# A nanobody against a DUF3237 family protein

A tyrosine on one strand of the target, a DUF3237 family protein from Alphaproteobacteria, lies against the framework of the starting nanobody. Around it, the site offers nonpolar side chains, polar loops and a few charges. Every structure and binding effect described here is computed, and however reasonable it looks, none has been measured.

Target sequence: MNNLIIKKSQIVEAQFQGTFTVGQRYQFTEVPNLSQNNIILYGIECFVNTQLITTPNGNAVIAAADAPRVLVTFRNINKEEFVYQMPIYSLIRSNNGGFITMFKPQLINLTDCYIQALSAGTLVANQSVAFNFYYDLV

Starting nanobody: QVQLVESGGGLVQPGGSLRLSCVDSRSFSDVFMMNWYRQAPGKERELVAALASDGITDYADSVKGRFTISRDNAKNTVYLQMRDLKPEDTAVYYCNLFGLDDLGEEPWGQGTQVTVSS

Computed backbone of the complex, before any changes:
């Protein structure tokens, strides 16, 4: 049985907000029901513009060709990085055999998590990376 | 228990070359991402090269054109070929491998020191 049978999922995004700079950390965009509280994160999947052209907030999603150079870091509330500068390429289901990426459940605060670019590629300011979080509230 | 072993570091002059190796005693059958990171004194660890299981690669701008990540499936070994080394490449180099069921579970190895100085 798939351990990802979870009642809650939510699209979230991290935006290269303002000036785009290689290596700069960009936090996730605030989501009212998630950003003010800790959540239990069970798994994720990531989207690029071949799957999702714009986020629910109307921001352009990054190009598929840039997925290998966009890195994500997730920290738990103890500031332990359980995902560290991981290219989002392999978090996209079409690139990992069709699986949602699962990990040991982690208590996170979304404000502790971020993206950065490894290299510039075609990335420009105000594009976003979109994720679907599989989670529960505390 | 840490099962990753990095090797191949050493002292080299500017312009020199080294090939780093990363061996994991565990099976690579479900590895989908193979990465090299480095950490210079007083700095945070940074990704320098990434290789997906389907062969897609990318590199930090600071090493693009000088470093090449590769693997040898028969030996379960990931390599980082470094050419035209510069003093700013001085760091401890770490590999990390990610599979379907062990994301966030694989601890860092001890790394291998690369020192570039005259």
């Amino acid at each position: 049985m798939n351990n990802l049978i979870i009642k809650k999922s939510q699209i979230v995004e991290a935006q290269f907000q303002g000036t785009f700079t290689v290596g700069q950390r960009y936090q996730f965009t605030e989501v009212p029901n998630l950003s003010q509280n800790n959540i239990i994160l069970y798994g994720i999947e990531c989207f690029v513009n071949t799957q999702l052209i714009t986020t629910p907030n109307g921001n352009a999603v990054i190009a598929a060709a840039d997925a290998p150079r966009v890195l994500v870091t997730f920290r738990n509330i103890n500031k332990e990085e359980f995902v560290y500068q991981m290219p989002i390429y392999s978090l996209i289901r079409s690139n990992n055999g069709g699986f949602i990426t699962m990990f040991k459940p982690q208590l996170i605060n979304l404000t502790d998590c971020y993206i950065q670019a490894l290299s510039a590629g075609t990335l420009v300011a105000n594009q976003s990376v979109a994720f679907n979080f599989y989670y529960d509230l505390v | 228990q840490v099962q990753l072993v990095e090797s191949g570091g050493g002292l080299v002059q500017p312009g020199g070359s080294l090939r780093l190796s990363c061996v994991d005693s565990r099976s690579f059958s479900d590895v989908f991402m193979m990465n090299w990171y480095r950490q210079a004194p007083g700095k945070e660890r940074e990704l320098v090269a990434a290789l997906a299981s389907d062969g897609i690669t990318d590199y930090a701008d600071s090493v693009k054109g000088r470093f090449t990540i590769s693997r040898d499936n028969a030996k379960n070994t990931v390599y980082l070929q470094m050419r035209d080394l510069k003093p700013e490449d001085t760091a401890v180099y770490y590999c990390n491998l990610f599979g379907l069921d062990d994301l966030g579970e694989e601890p860092w190895g001890q790394g291998t020191q690369v020192t570039v100085s005259s």

Numbering runs sequentially along each chain and follows no antibody scheme. The tyrosine is target Tyr84. The binder's CDR1 lies near target Ser90, CDR2 covers target Pro68, Arg69 and Tyr89, and CDR3 reaches target Phe82, Met86 and Phe99. Each round starts from the baseline, the best design so far.

## CDR2 at Arg69 and CDR3 along the strand

Round 1 makes D58F and Y59T in CDR2 and G104Y in CDR3. Binder Asp58 rests on target Pro68, forms a salt bridge with Arg69 and hydrogen-bonds to Ser119. Binder Tyr59 grazes target Leu118 and Ser119, while Gly104 shares a backbone hydrogen bond with target Phe82. The variant is far inferior by the score and is dropped. It cannot be placed reliably on the target. Losing the charge pair may contribute, but the substitutions cannot be separated.

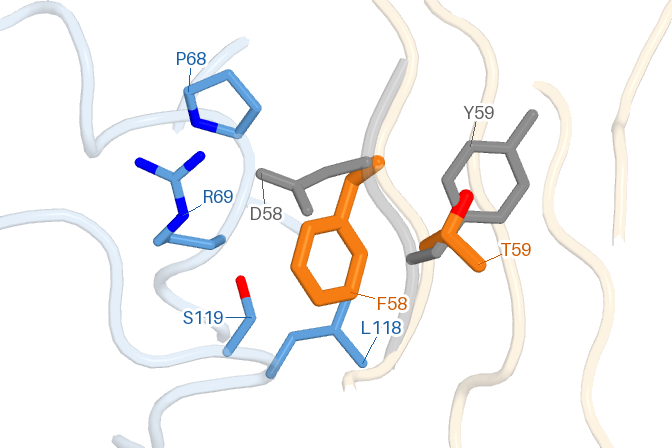
D58F and Y59T overlaid on the earlier pose near target Pro68, Arg69, Leu118 and Ser119, with old side chains gray, new ones orange and target residues blue. In every panel, a dashed line is a polar contact in that particular model; only those that persist from model to model count as bonds in the text.

Round 2 makes G104E and E105M in CDR3. Gly104 has its backbone bond to target Phe82, and Glu105 has no lasting contact. The calculation favors the pair, which becomes the baseline. Glu104 now lies against target Lys104 and Met105 against target Val83 and Tyr84, although binder Tyr37 loses its hydrogen bond to the target Gln85 backbone. Methionine plausibly suits the nonpolar strand surface, and glutamate the nearby lysine. Either could account for the gain.

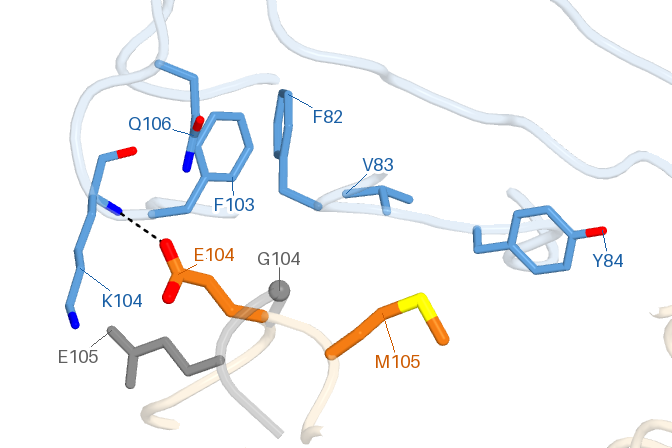
G104E and E105M beside target Phe82, Val83, Tyr84 and Lys104.

Round 3 tries D58Y and Y59S, replacing the aspartate paired with target Arg69 and the tyrosine that skims Leu118 and Ser119. This is predicted to weaken binding greatly, so the baseline stands. Tyr58 touches only target Pro68, Ser59 brushes Leu118, and binder Ile56 comes away from Pro68. The ring apparently offers little in return for the salt bridge.

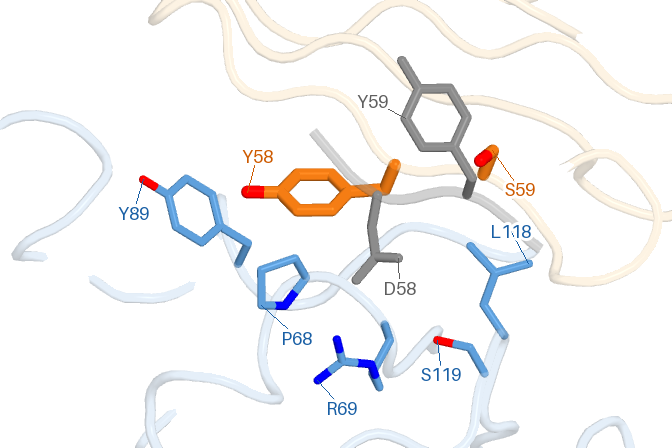
D58Y and Y59S with target Pro68, Arg69, Leu118 and Ser119.

Round 4 combines L103P and M105E in CDR3, where Leu103 currently touches target Thr101 and Met105 covers Val83 and Tyr84. The calculation strongly disfavors the result. Pro103 still meets Thr101 and Glu105 forms a salt bridge with target Lys104, but the packing on Val83 and Tyr84 from this position is gone, and contacts with target Ser90, Pro68 and Leu118 loosen. Proline may distort the loop, and the new charge pair evidently does not cover the losses.

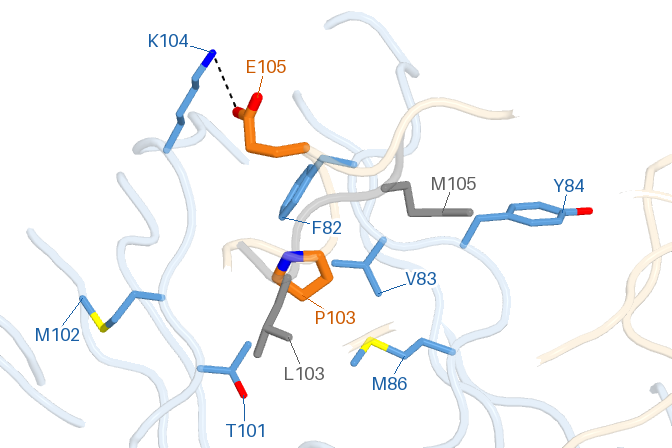
L103P and M105E among target Val83, Tyr84, Thr101 and Lys104.

Round 5 pairs N35G in CDR1 with D58L. Asn35 lightly touches target Met86 and Pro87, and Asp58 engages Pro68 and Arg69. By the score, the variant is much inferior. Gly35 makes no stable contact, while Leu58 nestles among target Pro68, Pro87 and Leu118. Binder Leu103 gains nonpolar contacts, but Met33 leaves target Ser90 and Trp108 leaves Tyr84. Added hydrophobic packing seems a poor replacement for the salt bridge, though glycine may also loosen the nanobody's fold.

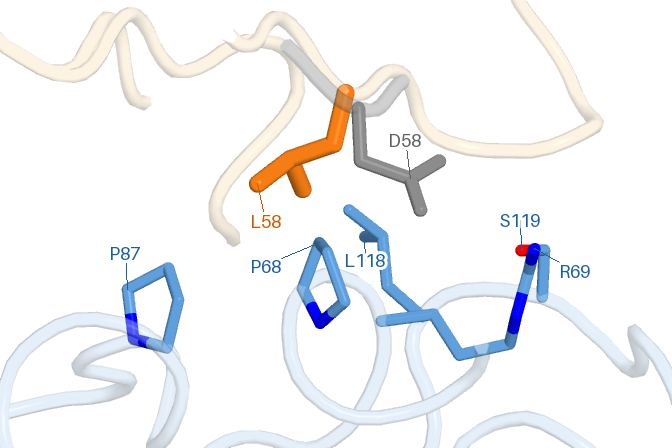
D58L with target Pro68, Arg69, Pro87 and Leu118.

Round 6 makes D58H, Y59Q and L103S. The old residues respectively pair with target Arg69, graze Leu118 and Ser119, and touch Thr101. Predicted binding weakens sharply, and no dependable pose emerges. Histidine is polar but lacks a negative charge, which may be part of the cause.

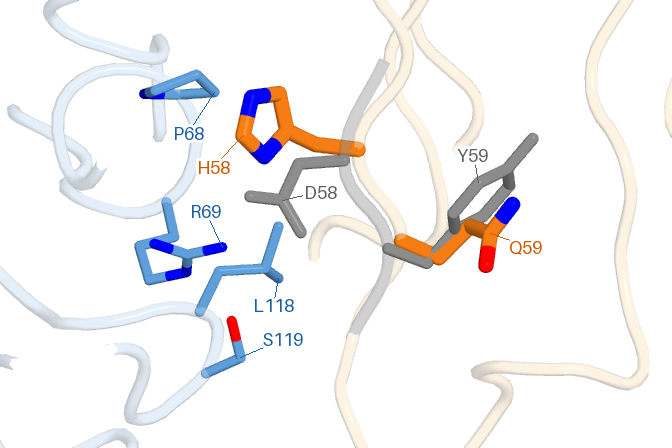
D58H and Y59Q superimposed on the earlier pose near target Arg69, Leu118 and Ser119.

## Around target Tyr89, Pro68 and Thr101

Round 7 introduces tryptophans through D54W, Y59W and M105W. Asp54 in CDR2 touches and hydrogen-bonds to target Tyr89, Tyr59 skims Leu118 and Ser119, and Met105 lies on Val83 and Tyr84. The set is heavily disfavored by the calculation. Its placement is too uncertain to read contacts from, so crowding and loss of the Tyr89 bond are only possible explanations.

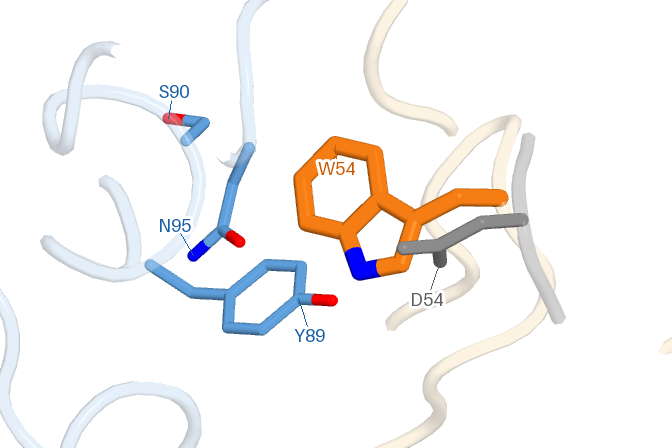
D54W laid onto the earlier pose beside target Tyr89, Ser90 and Asn95.

Round 8 tests I56F and L103W. Ile56 in CDR2 sits against target Pro68 and Tyr89, and Leu103 against Thr101. The pair is far inferior by the score. Both rings keep those partners, and Trp103 adds a backbone hydrogen bond with target Met102, but binder Asp58 loses its packing against Arg69. Extra bulk may disturb CDR2, although so modest a change in contacts does not fully explain the drop.

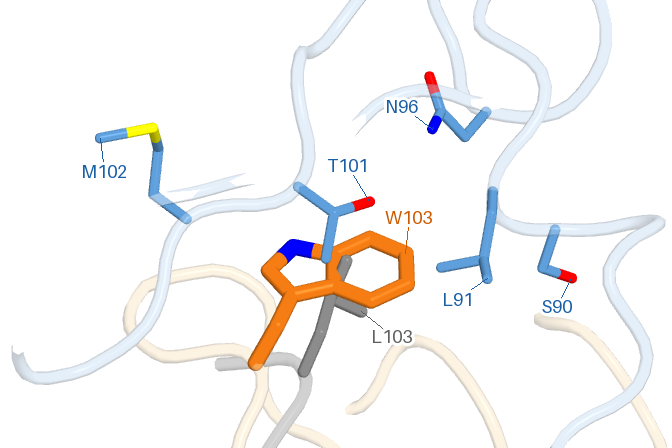
L103W near target Leu91, Thr101 and Met102.

Round 9 makes D58R and E104Q, replacing the acids that face target Arg69 and Lys104. A large weakening of binding is predicted, with no trustworthy arrangement of the complex. Arg58 would bring a positive charge up to Arg69, so repulsion is a reasonable guess, though the neutralized Glu104 may also matter.

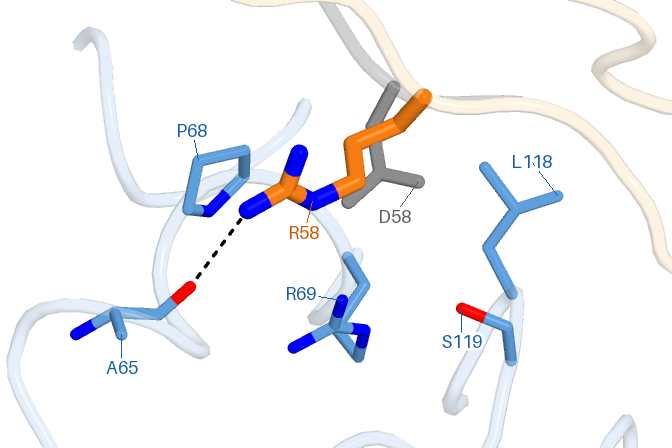
D58R with target Pro68, Arg69 and Ser119.

Round 10 applies I56W, D58W and E104W. Ile56 contacts target Pro68 and Tyr89, Asp58 bridges to Arg69, and Glu104 leans on Lys104. The calculation disfavors this variant by a wide margin and settles on no clear pose. Large rings in place of an isoleucine and two acids probably spoil both shape and charge matching.

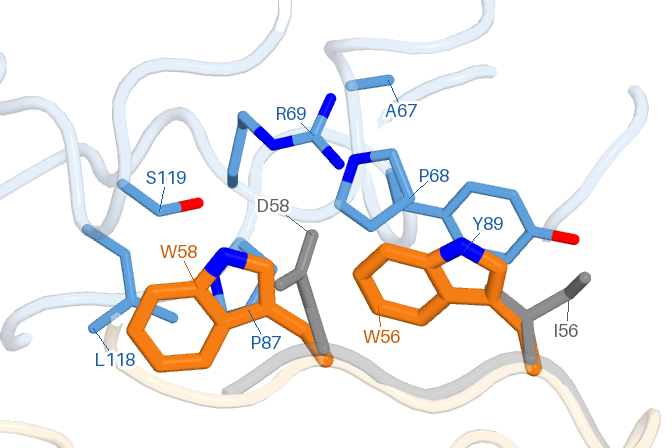
D58W and I56W overlaid on the earlier pose near target Pro68, Arg69 and Tyr89.

Round 11 joins I56F and D58Y, at positions that share target Pro68 and reach Tyr89 and Arg69 respectively. The design is far inferior by the score, leaving the round 2 baseline in place. Its contacts cannot be assigned reliably. Both substitutions have already appeared in disfavored variants, which suggests that aromatic rings suit these positions poorly.

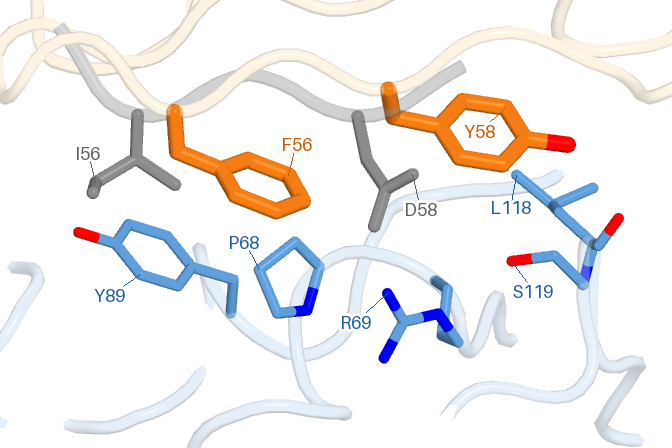
D58Y and I56F beside target Pro68, Arg69 and Tyr89.

## The Asn96 loop and its surroundings

Round 12 makes V31I in CDR1 and D101G in CDR3. Neither old residue holds a persistent contact with the target. The pair is predicted to strengthen binding and is carried forward. Ile31 stays off the interface, whereas the Gly101 backbone hydrogen-bonds to target Asn96 and Met102. Binder Leu103 gains target Ser90 and Leu91, while Glu104 stops packing against Lys104. Glycine may let CDR3 settle closer, but its effect is not isolated from that of Ile31.

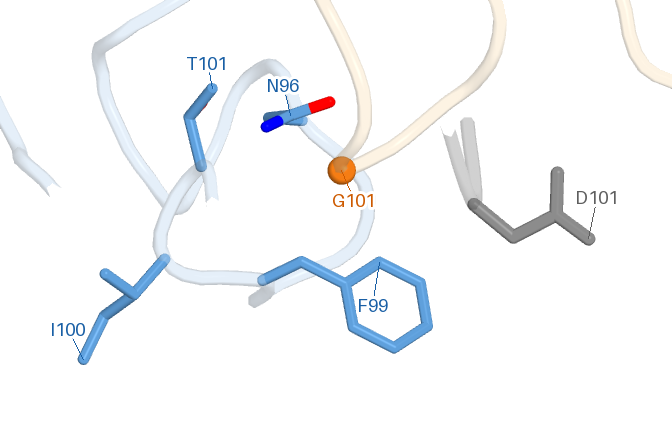
D101G, with the old binder laid onto the new pose, near target Asn96, Phe99 and Thr101.

Round 13 combines D58E, Y59W and L100F. Asp58 engages target Pro68 and Arg69, Tyr59 grazes Leu118 and Ser119, and Leu100 in CDR3 touches Asn96 and Phe99. The variant is superior by the score and becomes the baseline. Glu58 keeps the salt bridge, reaches target Leu118 and hydrogen-bonds to Ser119. Phe100 adds target Gly97, and Trp59 remains peripheral. Binder Leu47 loses Leu118, and Gly101 its bond to Met102. A longer acid that preserves the charge and a broader ring on the loop are both plausible contributors.

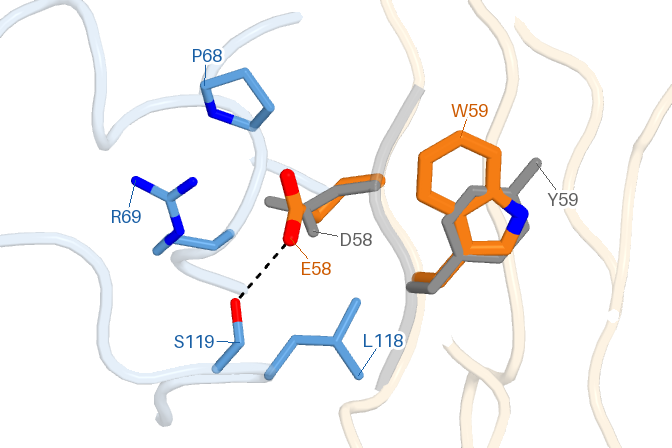
D58E and Y59W with target Pro68, Arg69, Leu118 and Ser119.

Round 14 tries F100E and M105G. Phe100 covers target Asn96, Gly97 and Phe99. Met105 now spans target Phe82, Val83 and Tyr84, with a backbone bond to Phe82. The calculation disfavors the change, and it is not kept. Glu100 retains only Asn96, Gly105 has no lasting contact, and binder Leu103 trades target Ser90 for Val83. The likely cost is less buried nonpolar surface at both positions.

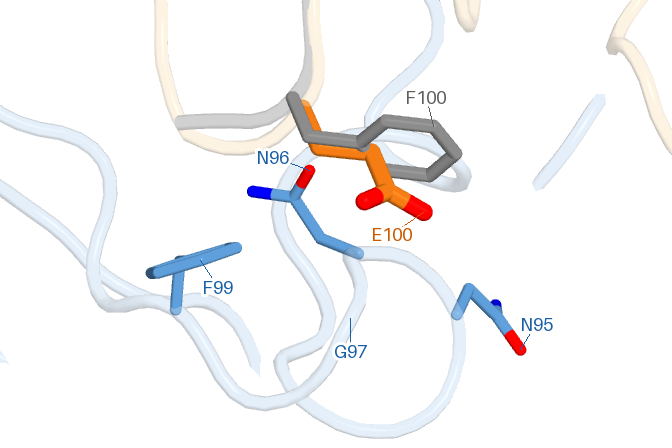
F100E against target Asn96, Gly97 and Phe99.

Round 15 makes F32Y, I56V and F100Y. Phe32 in CDR1 rests on target Ser90, Asn95 and Asn96, Ile56 on Pro68 and Tyr89, and Phe100 on Asn96, Gly97 and Phe99. The result is about level by the score, so the baseline stays. Each new residue keeps those partners, and Tyr32 adds hydrogen bonds to the Ser90 and Asn95 backbones. Binder Gly101 regains target Met102, but binder Ala60 and Asp61 lose Leu118 and Ser119. The gains and losses may cancel, or the new bonds may merely replace bonds to water.

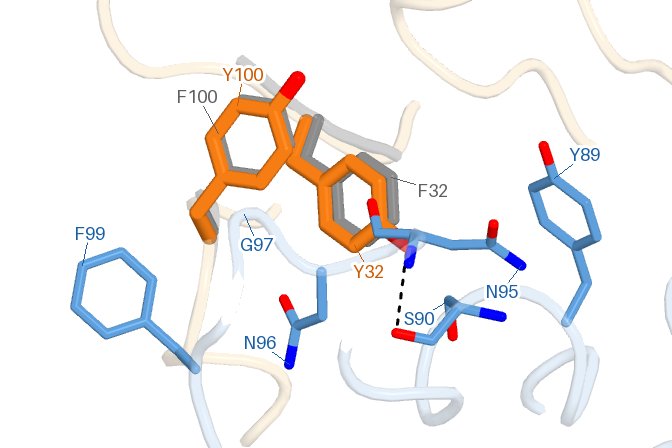
F32Y and F100Y near target Ser90, Asn95, Asn96 and Phe99.

Round 16 brings in F100E, G101E and M105R. Phe100 lies on the target's Asn96 loop, Gly101 bonds to Asn96 itself, and Met105 covers target Phe82 through Tyr84. Binding is predicted to weaken, and the set is discarded. Both glutamates touch target Phe99, and Glu101 makes a backbone bond to Met102 instead of Asn96. Arg105 bonds to the target Glu81 and Phe82 backbones but gives up methionine's packing. Charged side chains seem less suited to these surfaces than nonpolar ones.

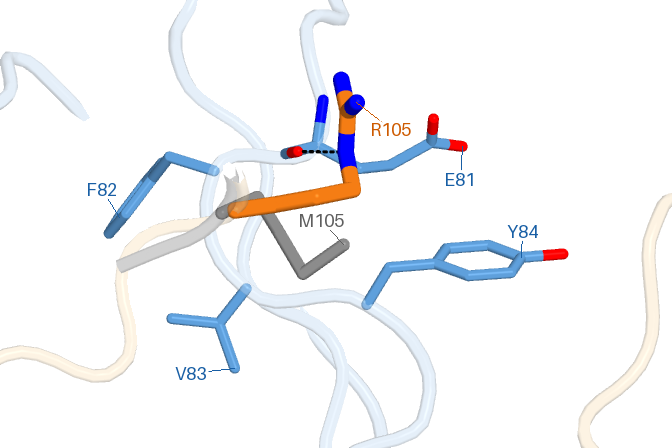
M105R along target Glu81, Phe82, Val83 and Tyr84.

## CDR1 and the helix at Ser90

Round 17 pairs F32G with A50E. Phe32 contacts target Ser90, Asn95 and Asn96, while Ala50 in CDR2 just reaches Pro87. The calculation strongly disfavors the pair and gives no reliable pose. Removing the ring may leave a gap, and glutamate may force a charge into a tight nonpolar space.

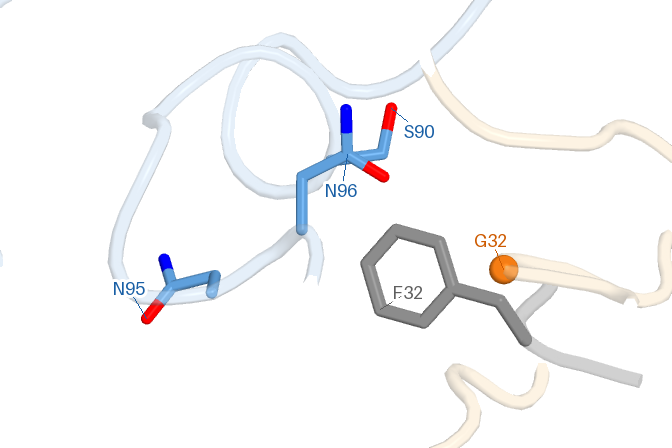
F32G superimposed on the earlier pose by target Ser90, Asn95 and Asn96.

Round 18 makes M33H, D54V and E104V. Met33 in CDR1 touches target Pro87 and Ser90, and Asp54 bonds to Tyr89. Glu104 now lies against target Phe82 and Phe103 and hydrogen-bonds to Gln106 and the Lys104 backbone. The variant is far inferior by the score and is set aside. Its pose is uncertain, but valine cannot make either acid's side-chain hydrogen bonds, and histidine may fit less well than flexible methionine.

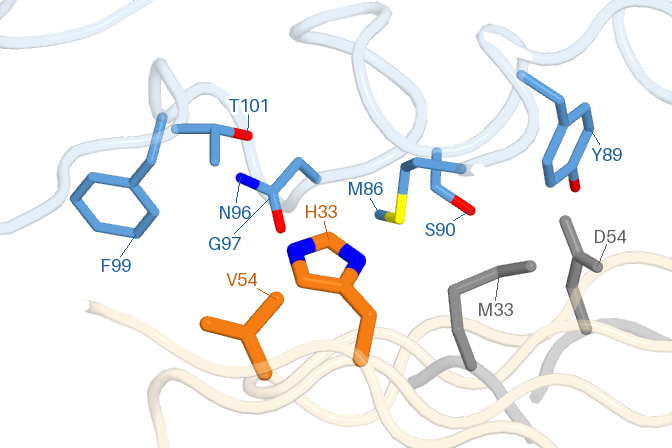
M33H and D54V near target Met86, Tyr89 and Ser90.

## The whole interface

The best design is the round 13 baseline, which carries V31I, D58E, Y59W, L100F, D101G, G104E and E105M. It is far superior to the start by the score, and its interface is modelled with confidence.

Final nanobody: QVQLVESGGGLVQPGGSLRLSCVDSRSFSDIFMMNWYRQAPGKERELVAALASDGITEWADSVKGRFTISRDNAKNTVYLQMRDLKPEDTAVYYCNLFGFGDLEMEPWGQGTQVTVSS

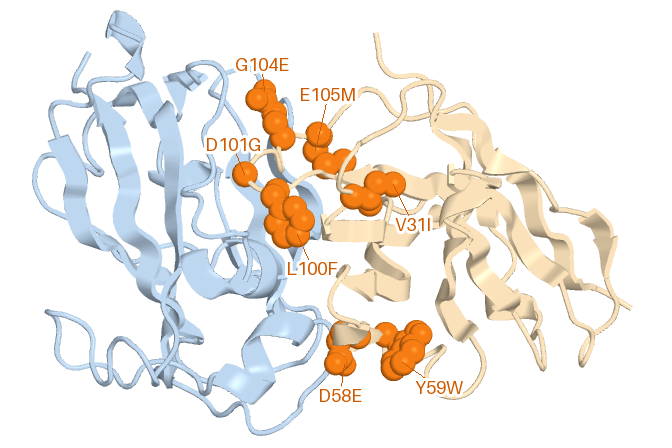
The final complex, with the target pale blue, the binder pale orange and side chains that differ from the start as orange spheres.

The predictions favor an acid at binder position 58, facing target Arg69. Every variant without one fares far worse, although each also carries other substitutions. In CDR3, they favor an aromatic residue at 100 against the Asn96 loop, glycine at 101, leucine at 103, glutamate at 104 and methionine at 105 on the target strand. Phenylalanine or tyrosine appears suitable at 32, and a small branched side chain at 56. The favored designs also keep binder Met33 and Asp54, along with the untested framework contacts: Tyr37, Arg45 and Trp108 around target Tyr84, Leu47 on target Pro87, and Glu44 paired with target Arg25.

The calculations argue against neutral or positive residues at 58, large rings at 54 and 56, charges at 100 and 105, and glycine in place of a well-packed side chain. They favor a binder that extends its nonpolar contact while keeping the charge pair with Arg69 intact.